# A helical minibinder against an endonuclease

Target sequence: MTAPRILGVAVASGRVGYVLLAGSTLKDWHVSYTASKSPAKAAELAQKWINQLEPDILVSEKVENAAKKSKRTKEIISAIARTAEHNYLLDVSVVRAHDYANKYEEASALAKQYPEIQAWLPKKRRFFDNEPRNTVLFEALSFADSVRRGGTVGLASMMG

Starting binder sequence: MSEIERMERKRDLKQDIKDLKIELADLEEQIENGYWGEFYDFKMELKKEVAKDLAEAKRQLEEVEQ

Here is the predicted structure of the unmutated complex.
Amino acid sequence: MTAPRILGVAVASGRVGYVLLAGSTLKDWHVSYTASKSPAKAAELAQKWINQLEPDILVSEKVENAAKKSKRTKEIISAIARTAEHNYLLDVSVVRAHDYANKYEEASALAKQYPEIQAWLPKKRRFFDNEPRNTVLFEALSFADSVRRGGTVGLASMMG
Amino acid sequence: MSEIERMERKRDLKQDIKDLKIELADLEEQIENGYWGEFYDFKMELKKEVAKDLAEAKRQLEEVEQ
Repeated sequence: MTAPRILGVAVASGRVGYVLLAGSTLKDWHVSYTASKSPAKAAELAQKWINQLEPDILVSEKVENAAKKSKRTKEIISAIARTAEHNYLLDVSVVRAHDYANKYEEASALAKQYPEIQAWLPKKRRFFDNEPRNTVLFEALSFADSVRRGGTVGLASMMG
Repeated sequence: MSEIERMERKRDLKQDIKDLKIELADLEEQIENGYWGEFYDFKMELKKEVAKDLAEAKRQLEEVEQ
């Protein structure tokens, strides 16, 4: 049995980020502005990502618990999750964990664990009002990592 | 097109161009730094689509500014 391929997807205002984990290895990542333009565009691009990355699991934020995200953002998350269901992927929704004092501490810890993405770590702008572009990428990585970490026994149960 | 609609369209296109330039630069960095393997053709296809979208956004901005 090979390690599961986990596609983490996060949506922020104006952008969608994904990461692909194969076991503990980070294989790919991307931030798309086009995927955030509409639910239809999100579904179209998610289908392309699924076709090429061949994930076993898609993980996204649980929209019921994403109270601070806009209706448009929630619609985009839902369109991506529905696309995963249409492809018979295991579709997992996670609640955003608050294990760190702030988002950039979390991103920094993730970059140490997945050094492939280190160059994408935002460093200068985390204290200002503007959220760094790549924050969505580390959100996606957090979702995928939580499934990987929390699910050695659980993933075997879900897949078996 | 009203003047308000033209101003909004122009602003939106400028933002799209800025965003697409960043997306393209990230893909170019990934490709240059040896992220090849099984995903090379996929990254190259993403790059082509982003470059196409960027060129179209620039063309539309030129039309709005005429």

The site on the endonuclease centres on a strand running from Lys27 to Ser32. On one side lie Tyr18, Leu20, Trp49, Gln52 and Leu53, on the other Trp120 and Arg133, and just beyond its end Tyr33 and Lys37. The 66-residue binder meets this surface with two helices and the loop between them.

All structures and binding outcomes here come from computation, and none has been measured. Each trial mutates the reference, the best design up to that point, and is compared with it.

## The central strand and the Trp49 patch

Trial 1 combines Q30R and F42H and is predicted to impair binding. Binder Arg30 keeps glutamine's hydrogen bond to the backbone of target Trp29 and adds a salt bridge with Asp28. In helix 2, binder Phe42 rests against target Trp49, Gln52 and Leu53, whereas His42 loses Trp49 and hydrogen-bonds to Tyr18 and Gln52. The new polar contacts may not repay the lost hydrophobic packing, but this trial cannot separate the mutations.

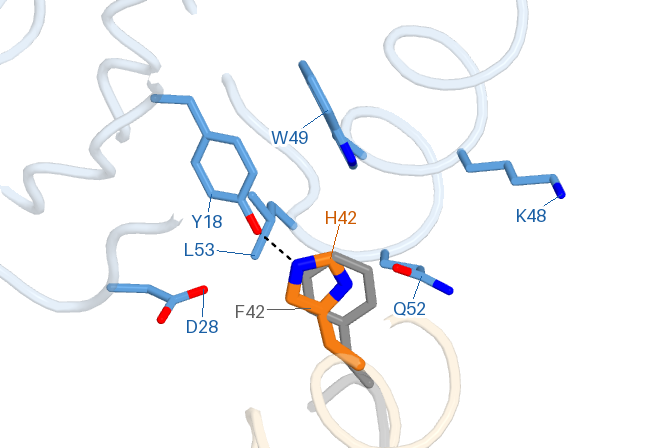
F42H beside target Tyr18, Trp49, Gln52 and Leu53, with the old side chain gray, the new one orange and target residues blue. Throughout, dashed lines are the polar contacts of just the one model drawn; the text follows the consensus of the predictions, so the two can differ.

In trial 2, E23A comes out behind in the prediction. Binder Glu23, in helix 1, hydrogen-bonds to target His30 and the backbone of Tyr33. Alanine still touches Tyr33 but can make neither bond, which probably explains the loss.

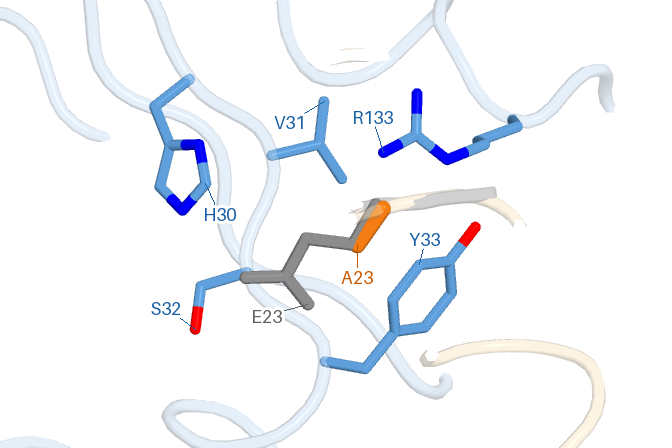
E23A with target His30, Ser32 and Tyr33.

Trial 3, E23S with F42N, is expected to hurt greatly. Binder Ser23 lies against target Trp120 instead of His30 and Tyr33, while Asn42 trades the hydrophobic patch for a hydrogen bond to Asp28. The binder shifts, and its Asp16 leaves target Lys37 for Arg125. Shortening both side chains may leave too little to hold the original pose.

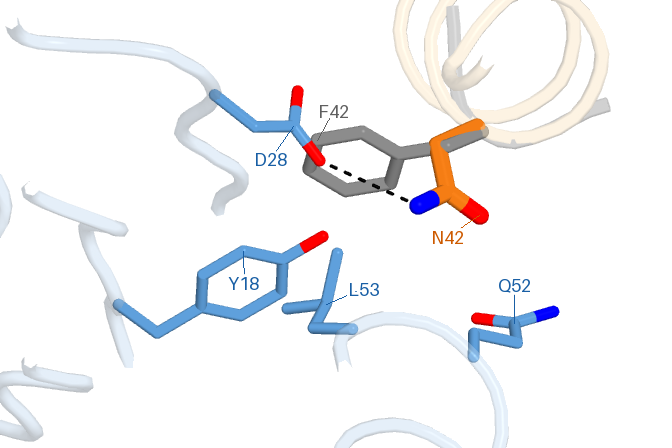
F42N with target Asp28, Gln52 and Leu53, the old binder laid onto the new pose.

L46Q, in trial 4, is predicted to improve binding and enters the reference. Binder Leu46, in helix 2, rests against target His30. Glutamine preserves that contact and adds a hydrogen bond to Tyr18, suggesting that a polar tip suits this spot beside the tyrosine hydroxyl.

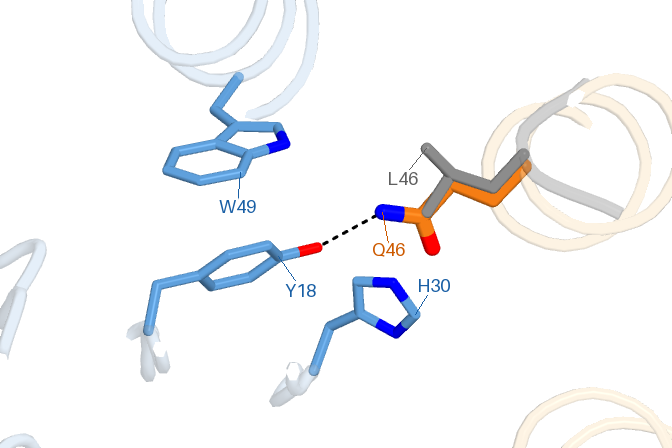
L46Q with target Tyr18, His30 and Trp49.

## Helix 1 between Trp120 and Tyr33

Trial 5 introduces D26F, which leaves predicted binding about the same and is not kept. Binder Asp26 gives up its salt bridge with target Arg133, and the phenyl ring settles among Trp29, His30, Val31, Trp120 and Leu137. The added packing may simply offset the lost charge pair.

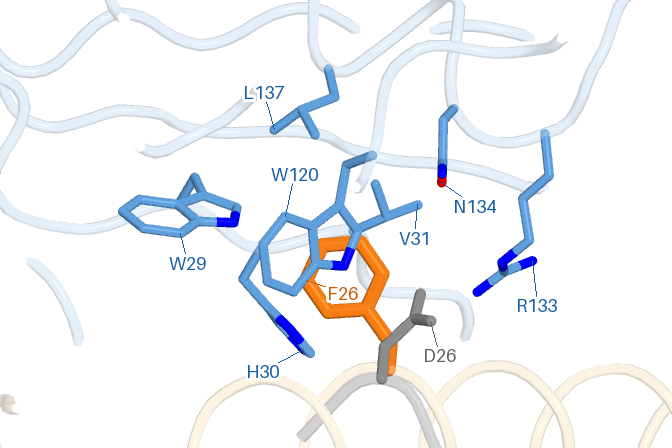
D26F among target Trp29, Val31, Trp120, Arg133 and Leu137.

Q30M, in trial 6, also comes out level in the prediction, so the reference stands. Binder Met30 lies against target Trp29 and Trp120 as glutamine does, but lacks the hydrogen bond to the Trp29 backbone. That bond appears dispensable.

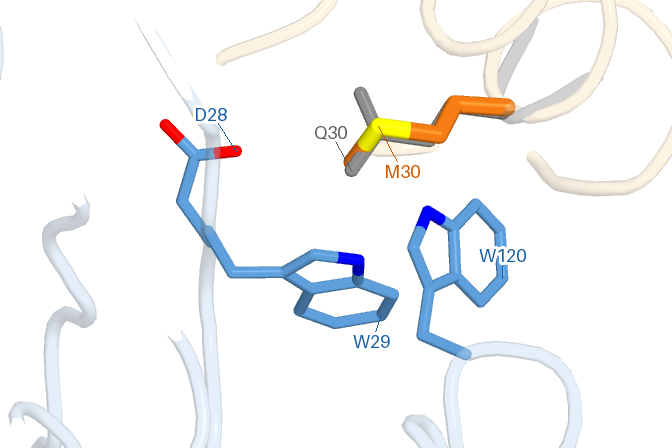
Q30M with target Asp28, Trp29 and Trp120.

Trial 7 pairs E23V with K43N and is predicted to impair binding severely. The variant cannot be placed reliably on the target, so its contacts are unknown. Valine cannot reproduce the hydrogen bonds of binder Glu23. Asparagine lacks the charge and reach of binder Lys43, which pairs with target Asp28 and bonds to the Trp29 backbone. Both helices thus probably lose a hold on the strand, though neither mutation's share is known.

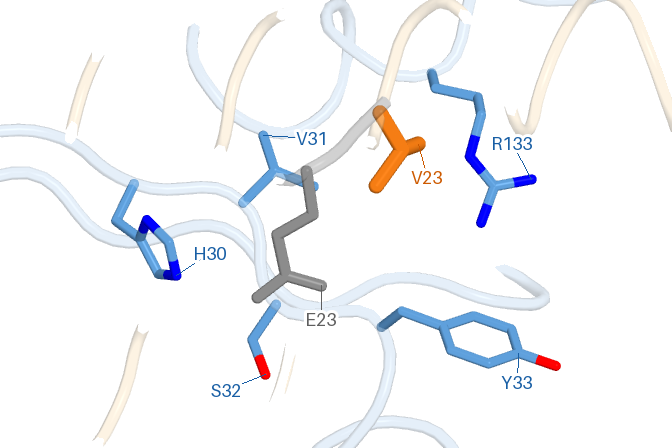
E23V with target His30, Ser32 and Tyr33.

In trial 8, L20V with E23N is expected to hurt. Binder residue 20 only grazes the target, at Thr34 before and Arg133 after. Binder Asn23 leaves target His30 and Tyr33, lying against Trp120 and hydrogen-bonding to Asn134 and the Ala119 backbone. The pose shifts, again breaking the salt bridge with target Lys37. This is consistent with a need for glutamate's reach, although L20V may contribute.

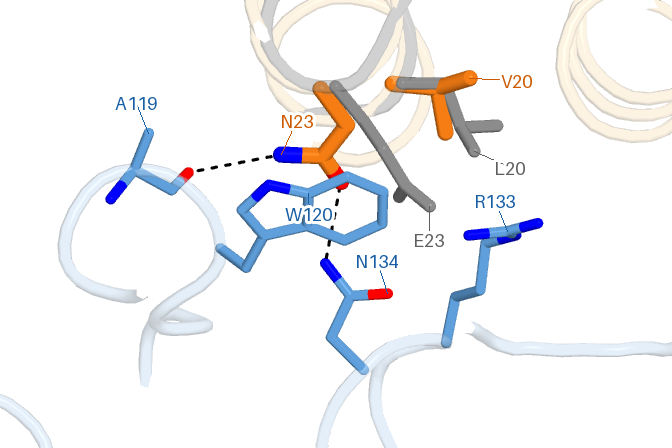
E23N and L20V with target Ala119, Trp120, Arg133 and Asn134, the old binder laid onto the new pose.

## The connecting loop and the rim

Trial 9, W36A, comes out ahead in the prediction and is carried forward. Binder Trp36, in the loop, leans on target Trp29, while alanine makes no lasting contact. Nearby, binder Tyr35 now meets target Trp120, and binder Glu38 switches its salt bridge from Arg5 to Lys27. Removing the bulky ring may let the loop settle more favorably.

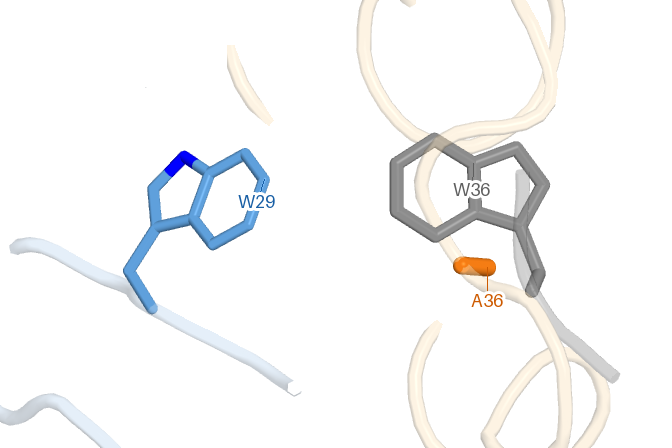
W36A beside target Trp29.

Trial 10 combines D19N and E49A, is predicted to improve binding, and supplies the new reference. Binder Asn19, in helix 1, rests against target Tyr33 just as aspartate does. Binder Glu49, in helix 2, only brushes target Lys48, and alanine has no persistent partner. Both mutations remove a negative charge, but the contacts do not explain the gain, and neither can be credited alone.

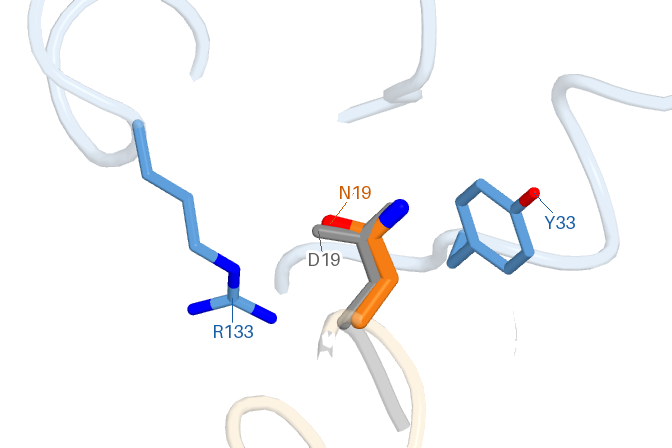
D19N with target Tyr33 and Arg133.

Q15I with F39H, in trial 11, makes little predicted difference and is not adopted. Binder residue 15 skims target Tyr33 in either form. In the loop, binder Phe39 contacts target Leu20, Asp28 and Leu53, whereas histidine keeps Leu53 and hydrogen-bonds to Arg5. Binder Glu38 also regains its salt bridge with Arg5, so polar gains may balance the reduced packing.

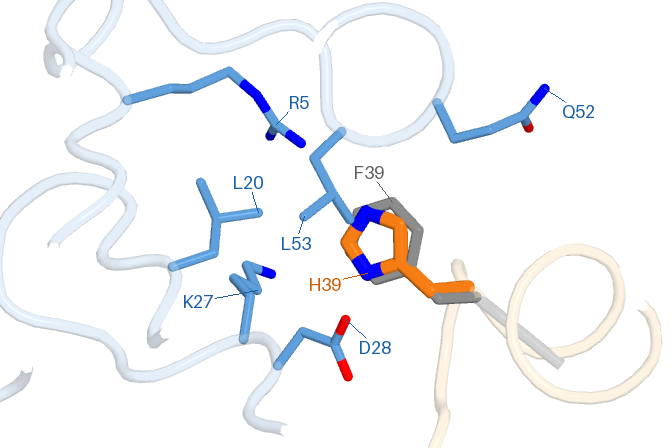
F39H with target Arg5, Leu20, Asp28 and Leu53.

Trial 12, Q30T, is expected neither to help nor to hurt, and the reference is unchanged. Binder Thr30 loses the backbone bond and packing with target Trp29 and only just reaches Trp120. Together with the methionine result, this suggests that position 30 contributes less than its contacts imply.

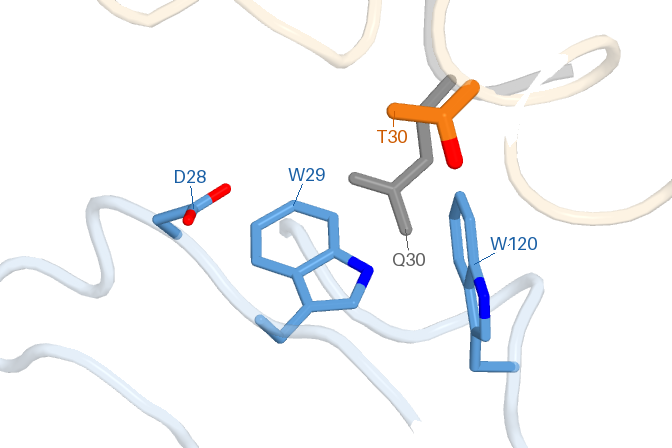
Q30T with target Asp28, Trp29 and Trp120.

In trial 13, D16E comes out about even in the prediction and is not retained. Binder Glu16, in helix 1, keeps the salt bridge with target Lys37 and the packing against Tyr33, but loses aspartate's hydrogen bond to that tyrosine. Either acid seems able to serve the flexible lysine.

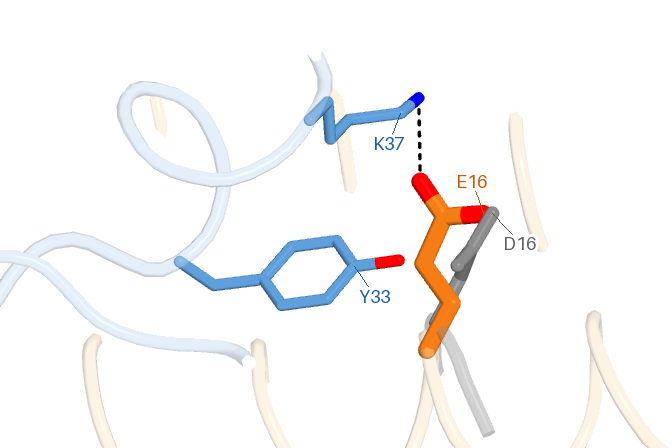
D16E with target Tyr33 and Lys37.

## The flanks at Trp49 and Arg133

F42R, in trial 14, is predicted to impair binding and is set aside. Binder Arg42 still lies along target Gln52 and Leu53 and gains a salt bridge with Asp28, but loses Trp49. Binder Tyr35 also moves away from target Trp29 and Trp120. A charge pair appears to be a poor substitute for the phenyl ring here.

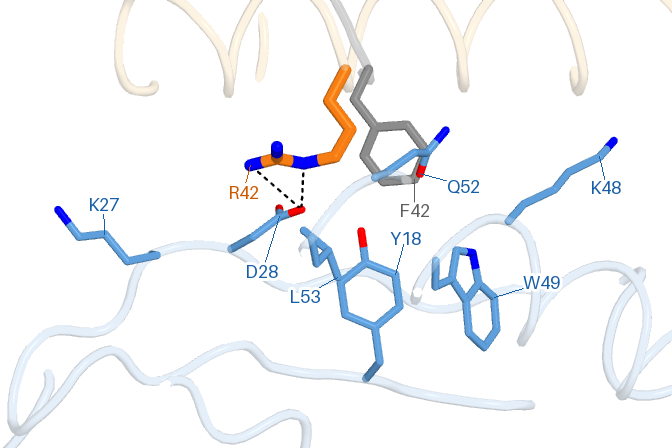
F42R with target Asp28, Trp49, Gln52 and Leu53.

Trial 15 makes F42N alone, which comes out far behind in the prediction. Binder Asn42 touches target Gln52 and hydrogen-bonds to its backbone, but loses both Trp49 and Leu53. Histidine and arginine retain Leu53 and carry smaller penalties, so the cost plausibly grows as more of the hydrophobic patch is uncovered.

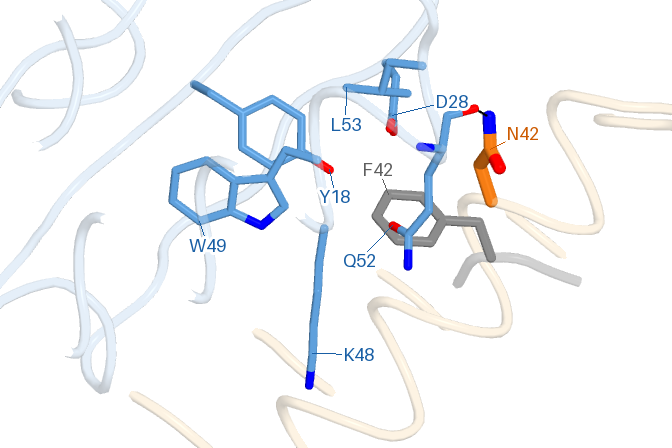
F42N with target Trp49, Gln52 and Leu53.

In trial 16, D26L is expected to hurt. In this reference, binder Asp26 rests against target Trp120 and hydrogen-bonds to it. Leucine makes only glancing contact with Trp120 and Asn134. It seems to surrender the polar interaction without the broad packing that phenylalanine achieves in the earlier reference.

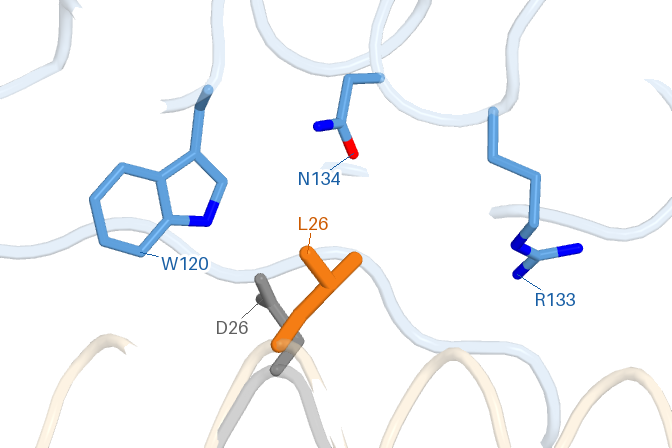
D26L with target Trp120, Arg133 and Asn134.

Trial 17, I22R with D53M, is predicted to impair binding greatly, and no dependable pose emerges. In the reference, binder Ile22 lies against target Arg133, and binder Asp53 hydrogen-bonds to target Thr34. Arginine would bring like charges together, and methionine would probably forfeit the bond. Either or both could be responsible.

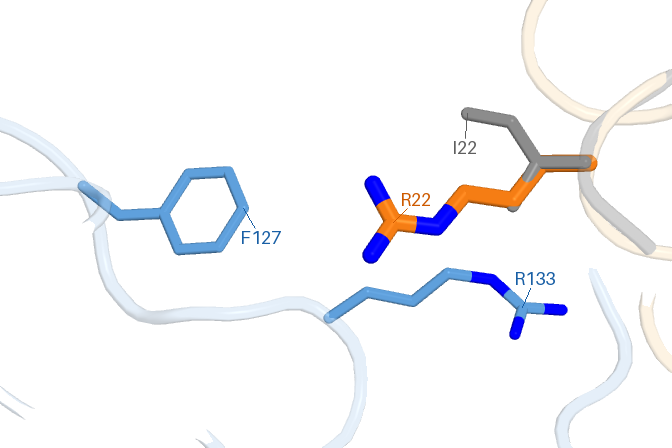
I22R with target Phe127 and Arg133, the variant laid onto the earlier design's pose.

## The complete interface

The best design is that of trial 10, carrying D19N, W36A, L46Q and E49A. It comes out far ahead of the starting binder in the prediction, and its interface is modelled with confidence.

Final binder sequence: MSEIERMERKRDLKQDIKNLKIELADLEEQIENGYAGEFYDFKMEQKKAVAKDLAEAKRQLEEVEQ

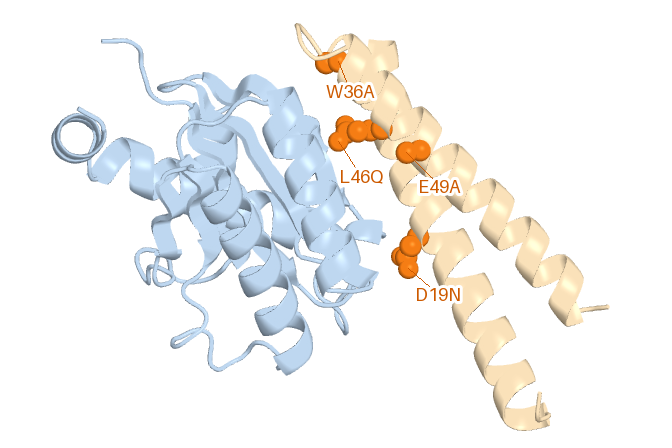
The final complex, with the target pale blue, the binder pale orange and side chains that differ from the start as orange spheres.

The predictions favor a binder that combines hydrogen bonds along the target's central strand with hydrophobic cover beside it. The clearest preferences are binder Glu23, reaching target His30 and the Tyr33 backbone, and binder Phe42, covering target Trp49 and Leu53. Binder Gln46 adds a useful bond to target Tyr18, and loop position 36 does better with alanine than tryptophan. Asn19 and Ala49 are favored as a pair. Binder Lys43 near target Asp28, Ile22 against Arg133 and Asp53 near Thr34 are prudent to keep, though each is altered only in a double mutant.

The predictions allow more freedom elsewhere on the binder: either acid at 16, glutamine, methionine or threonine at 30, aspartate or phenylalanine at 26, and apparently histidine at 39. They argue against shortening residue 23, placing leucine at 26, or exchanging the phenyl ring at 42 for a polar or charged side chain, even one that makes a new hydrogen bond or salt bridge.